# Shaping a minibinder for isoprenylcysteine carboxyl methyltransferase

An arginine sits in a loop near the N-terminus of this Actinomycetes isoprenylcysteine carboxyl methyltransferase, offering a binder a charge, hydrogen bond donors and a long flank for packing. A 68-residue minibinder met this arginine and the mostly helical surface beside it. All structures and outcomes here were computed, and none was measured in a laboratory.

Target sequence: MLRIPPPVLALGAGALQALLSRHRHSSPRSRVFAGLLLPVCLALDISSLRAFRRRQTTINPMALDSMNDLVTDSANALTRNPMYLSLAGLLVAHALWRRSALALLPAAGVVLLLDRVQIPAEEAALERAFGQRYRRYQEQVPRWVSGRTIQRLLAR

Starting binder: SEELRMYYLNQAELFLFLGLGLLVAFEERQERRRADGDDDDDDADAFAAETVEDYFSKAAYYFKLAQQ

A model of the two together, with the target as the first chain:
């Protein structure tokens, strides 16, 4: 099965964004919008990292093979793909920083590739490995974001 | 399961990539601070270093899962 490493996707799309917008200048407004999006992405990552670190110090590492442990990761309760969402946010922030609507095309291309190829393959592998336990997780948590993500953020 | 290994590799590589990106940004900030003669120690530096370490730890965990 063909696999594209996520760093290759990120660097390739980022390079294409830079090429498509090399004659553009940032503005105070575009820098503010990019500056607001990046902390949200980082906060999502930190939430996942802190939950993982707490589990490594207090829980048997063998217990982390269970799909039910994914629900205890704060970020993975909001979206099934917090790291891909963070990557997408980074690419969107880059396009905003460059003030280039055309630079959104590489970001959209990566999201589409992930949504139509990479993530379905990963979901199939997880379903085969974990069965109904993974399907229950899918019923509770969206692939990217949904109204349920917003509801859970508002409920704290 | 080769497919599950692929999932674990995707996760590991993404955590590694993001951790490296933060590390580069952190080291670049530290280089500017030294050039300007600013204070080298603050809570933000400790938080950034800890966050970088957490990215690498999670990447290592997923790399180990991919090897089983």

Each variant was made from the best design so far, the incumbent, and compared with it. Substitutions are always in the binder, and target residues are marked as such.

## The hydrophobic face between the binder's helices

The first variant was F15H/Y61D. Binder Phe15 had rested on target Leu49 and Met83, and binder Tyr61 on target Phe52 and Leu64. The predicted effect was positive, and the variant became the incumbent. His15 retained only target Met83, Asp61 touched target Ile59, and binder Leu14 and Phe17 reached target Leu87. Smaller side chains may have let the helices settle differently, but neither substitution could be credited alone.

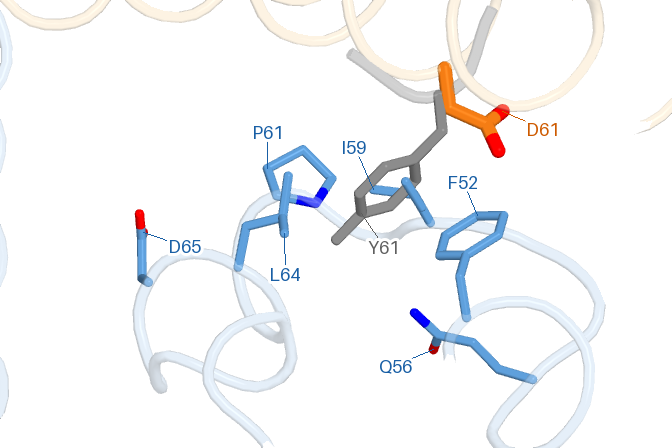
Y61D near target Phe52, Ile59 and Leu64, with the old side chain gray, the new one orange and target residues blue. Dashes in these pictures mark polar contacts in a single prediction; the discussion ignores those that don't recur across predictions.

## The binder's N-terminal end

L9D replaced a leucine that lay against target Arg3. The computed effect was neutral, so the incumbent stayed. Asp9 only grazed the arginine, suggesting that a nearby opposite charge does not guarantee a useful salt bridge.

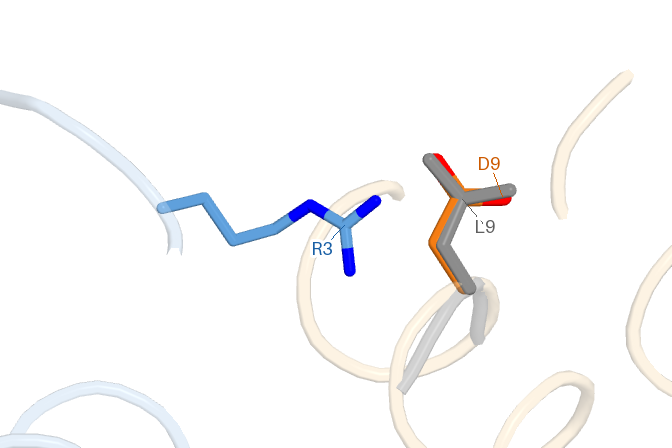
L9D beside target Arg3.

Binder Glu3, which touched target Ala125 and formed a salt bridge with target Arg128, was changed by E3F. This was computed to be strongly unfavorable. The binder could no longer be placed reliably, leaving no contacts to explain the result.

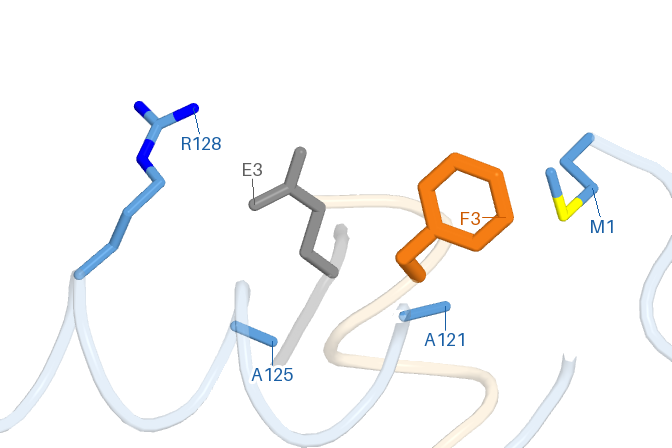
E3F laid onto the earlier design's pose, near target Ala125 and Arg128.

E3L/L9W altered the same glutamate along with the leucine beside target Arg3. The predicted effect was strongly negative, and the binding position was again uncertain. Bulky hydrophobic residues may be poorly suited to binder position 3, although Trp9 could also have been responsible.

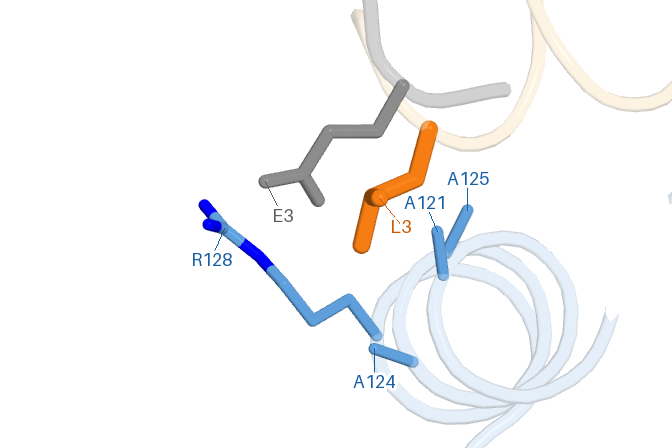
E3L laid onto the earlier design's pose, near target Ala124, Ala125 and Arg128.

## The middle of the second helix

Y55Q replaced a tyrosine that hydrogen-bonded to target Asp45 and packed against target Asp45, Leu49 and Met83. It proved highly unfavorable in the prediction, which gave no dependable arrangement of the complex. Glutamine can form hydrogen bonds, but probably lacked the ring's reach and packing surface.

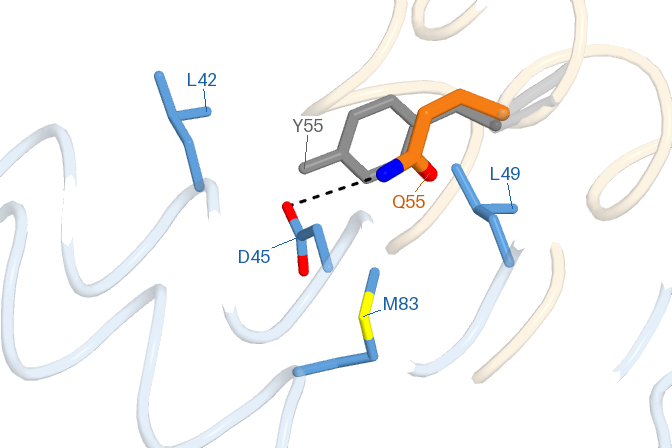
Y55Q among target Leu42, Asp45, Leu49 and Met83.

One helical turn along, K58V changed a lysine lying across target Leu49 and Phe52. The substitution was computed to be favorable and was carried forward. Val58 kept both partners, while binder Ser57 gained a hydrogen bond to target Gln56. A compact nonpolar side chain plausibly suited this hydrophobic patch better than a flexible, charged one.

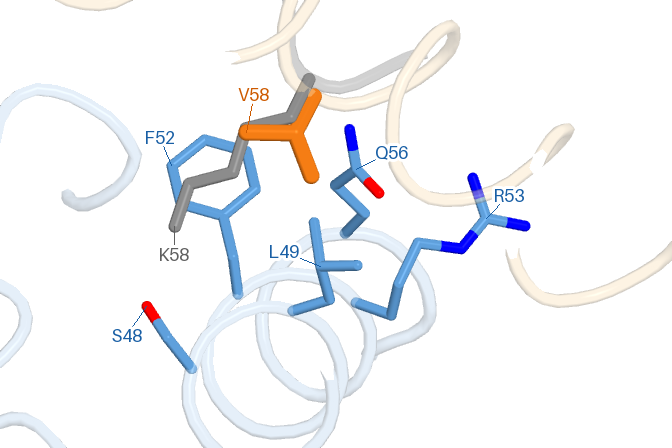
K58V beside target Leu49, Phe52 and Arg53.

## The target's N-terminal loop and neighboring helices

In M6Q/L22A, the original methionine packed against target Arg3, while the leucine only brushed target Leu42. The predicted effect was negative. Gln6 shifted to target Met1, Ala22 had no stable partner, and binder Leu9 and Asn10 both lost target Arg3. Loosening around the arginine was a likely cause.

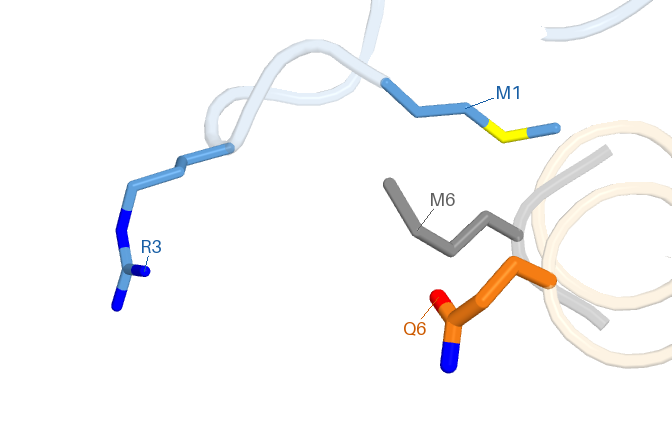
M6Q near target Met1 and Arg3.

M6Q/L18M/S57A changed Met6 again, together with Leu18, which touched target Met83, and Ser57, which hydrogen-bonded to target Arg53 and Gln56. The combination was computed to be unfavorable. Met18 reached target Leu90, but Ala57 gave up the serine's hydrogen bonds, and the same contacts with target Arg3 disappeared. Either loss could have masked a useful substitution.

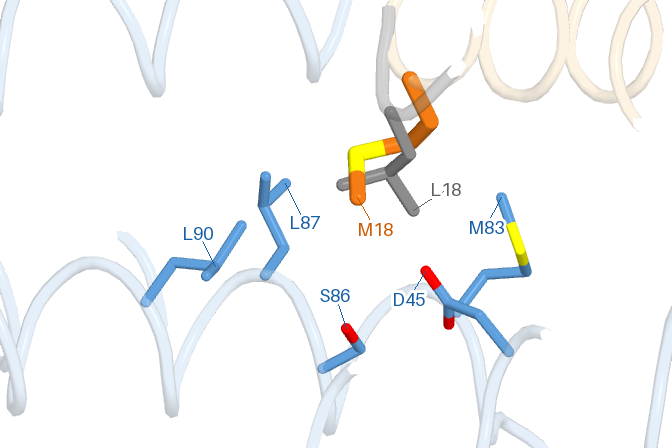
L18M near target Met83, Ser86, Leu87 and Leu90.

Next came T51Y/Q68L, where Thr51 had contacted target Ile46 and the binder's terminal Gln68 had scarcely reached target Asn68. Its predicted effect was negative. Tyr51 stayed on target Ile46 and Leu68 found target Leu64, but binder Phe47 lost target Ile46. The larger ring may have displaced its neighbor, though it was not tested alone.

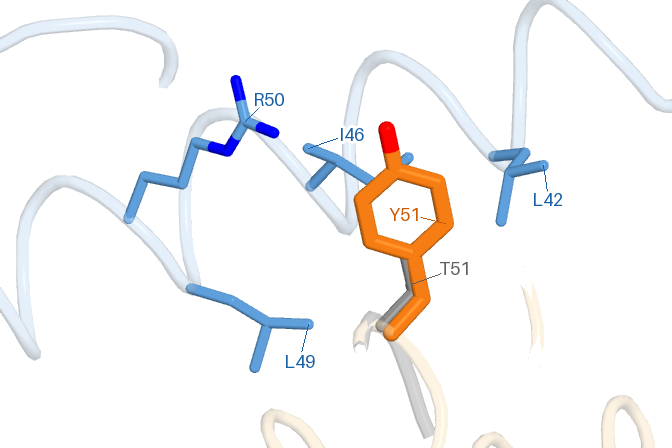
T51Y among target Leu42, Ile46, Leu49 and Arg50.

M6Q by itself then replaced the methionine resting on target Arg3. It was computed to be unfavorable. Gln6 again moved to target Met1, and binder Leu9 and Asn10 again lost the arginine, including the asparagine's hydrogen bond. This substitution could therefore have accounted for both earlier setbacks that contained it.

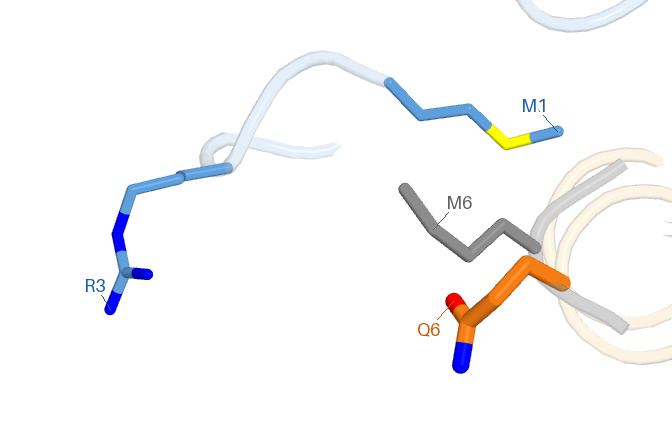
M6Q with target Met1 and Arg3.

E3P/M6Q/D54L combined that substitution with the removal of salt bridges, from Glu3 to target Arg128 and from Asp54 to target Arg53. The prediction was essentially unchanged, and the incumbent remained. Pro3 packed against target Ala125 and Arg128, and Leu54 against target Leu49 and Arg53. Because M6Q alone had been unfavorable, one or both of its companions probably compensated.

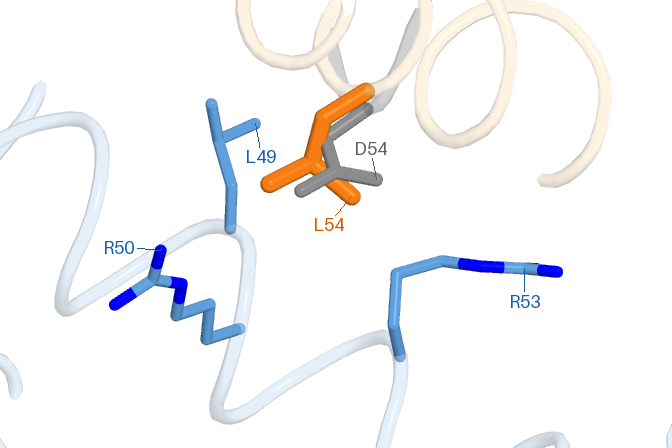
D54L beside target Leu49, Arg50 and Arg53.

Before Q11F/E13Q/D61L, binder Gln11 hardly met the target, Glu13 formed a salt bridge with target Arg3, and Asp61 now touched target Phe52 and hydrogen-bonded to target Gln56. Together the substitutions had a negative predicted effect. Phe11 reached target Phe52, Gln13 target Pro5, and Leu61 target Gln56 and Met67. The salt bridge vanished, as did Asn10's hydrogen bond to target Arg3, which made the lost charge at position 13 a plausible but unproven cause.

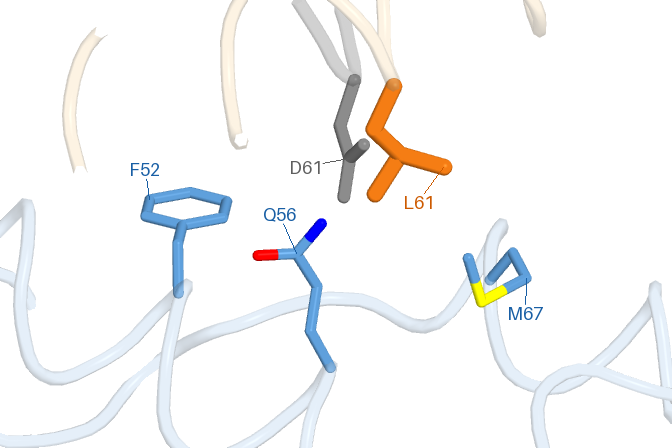
D61L near target Phe52, Gln56 and Met67.

N10L/Y62H replaced an asparagine hydrogen-bonded to target Arg3 and Glu122, and a tyrosine lying on target Phe52. The pair was computed to be unfavorable. His62 kept its partner and Leu10 packed against target Pro6 and Glu122, but binder Met6 and Leu9 left target Arg3, and Glu13 lost its salt bridge. Leucine's side chain cannot hydrogen-bond, so the asparagine may have been organizing this polar cluster.

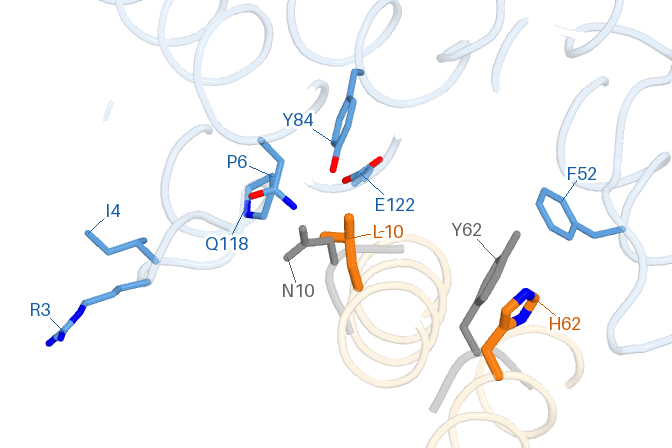
N10L/Y62H with target Arg3, Pro6, Phe52 and Glu122.

## The central patch and its rim

E3P/L18M/D54L revisited the acidic residues paired with target Arg128 and Arg53, and the leucine on target Met83. The predicted effect was positive, making this variant the incumbent. Met18 spread across target Met83, Ser86, Leu87 and Leu90, and Leu54 lay on target Leu49 and Arg53. Pro3 made little contact, but neighboring Leu4 gained target Ala125, Leu126 and Phe130.

Broader nonpolar packing likely outweighed the lost salt bridges, although no substitution was isolated. All three had appeared in discarded variants containing M6Q. The tolerance for proline also suggested that the earlier setbacks at position 3 involved more than losing a charge.

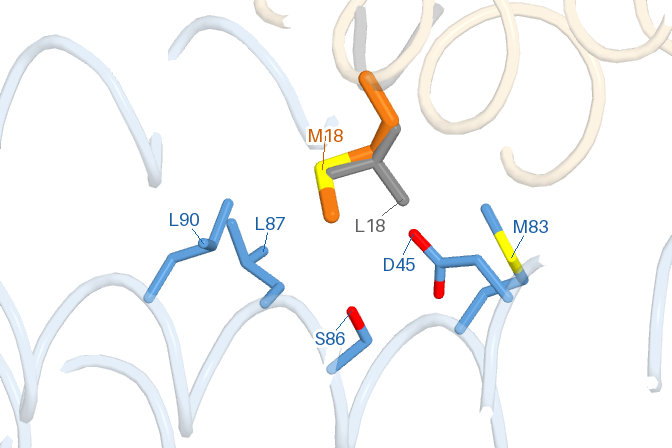
L18M among target Met83, Ser86, Leu87 and Leu90.

Y7H/E13I/Y55I changed the tyrosine lying on target Glu122 and Leu126, the glutamate paired with target Arg3, and the tyrosine bonded to target Asp45. The computed effect was severely unfavorable. No trustworthy placement emerged, so contacts could not apportion the blame, though the result echoed Y55Q.

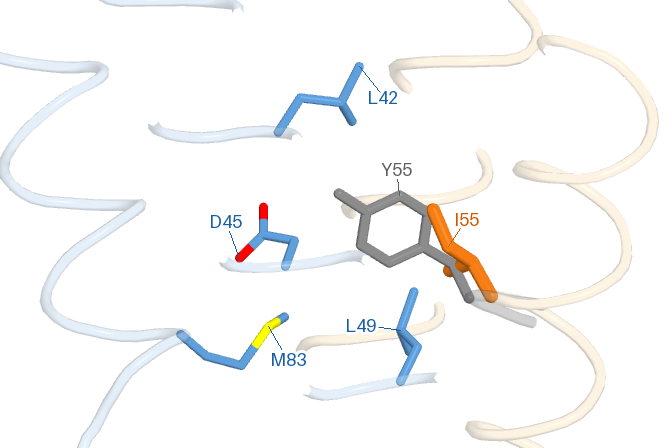
Y55I near target Asp45, Leu49 and Met83.

D61T/Y62Q altered adjacent residues that both touched target Phe52. Little changed in the predicted outcome, and the variant was not kept. Both new residues retained that contact, and Thr61 hydrogen-bonded to target Gln56, while binder Met18 lost much of its packing. The gains and losses may have cancelled.

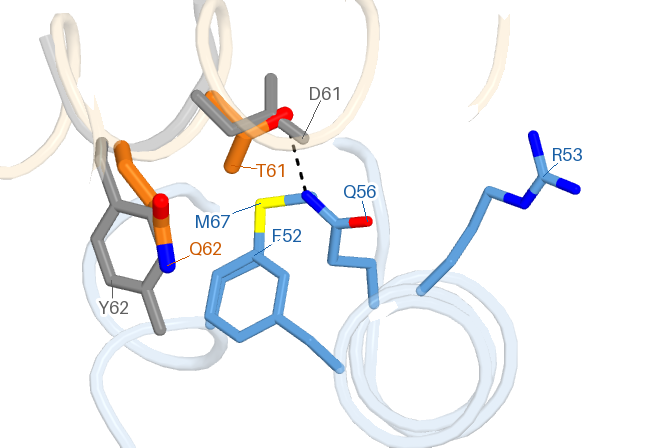
D61T/Y62Q near target Phe52, Arg53, Gln56 and Met67.

## The whole interface

The best design carried E3P/F15H/L18M/D54L/K58V/Y61D and was computed to be far more favorable than the start.

Final binder: SEPLRMYYLNQAELHLFMGLGLLVAFEERQERRRADGDDDDDDADAFAAETVELYFSVAADYFKLAQQ

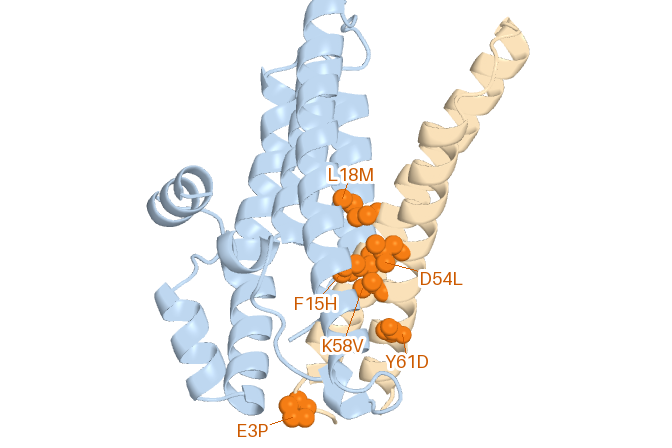
The final complex, with the target pale blue, the binder pale orange and side chains that differ from the start as orange spheres.

Around target Arg3, the predictions favored binder Met6 for packing, Asn10 for hydrogen bonding and Glu13 for its negative charge, though only Met6 was tested alone. They also favored Tyr55, whose ring covered target Leu49 and Met83 and which hydrogen-bonded to target Asp45.

On the helical surface, the predictions preferred compact, nonpolar Val58 against target Leu49 and Phe52. In combination, they favored flexible Met18 toward target Leu87 and Leu90, Leu54 on target Leu49, and Pro3 beside a well-packed Leu4. The smaller, polar His15 and Asp61 were favored as a pair, so added hydrophobicity was no universal answer. The changes to avoid were glutamine at binder position 6, replacement of Tyr55, phenylalanine and possibly leucine at position 3, and combinations that stripped target Arg3 of its polar partners.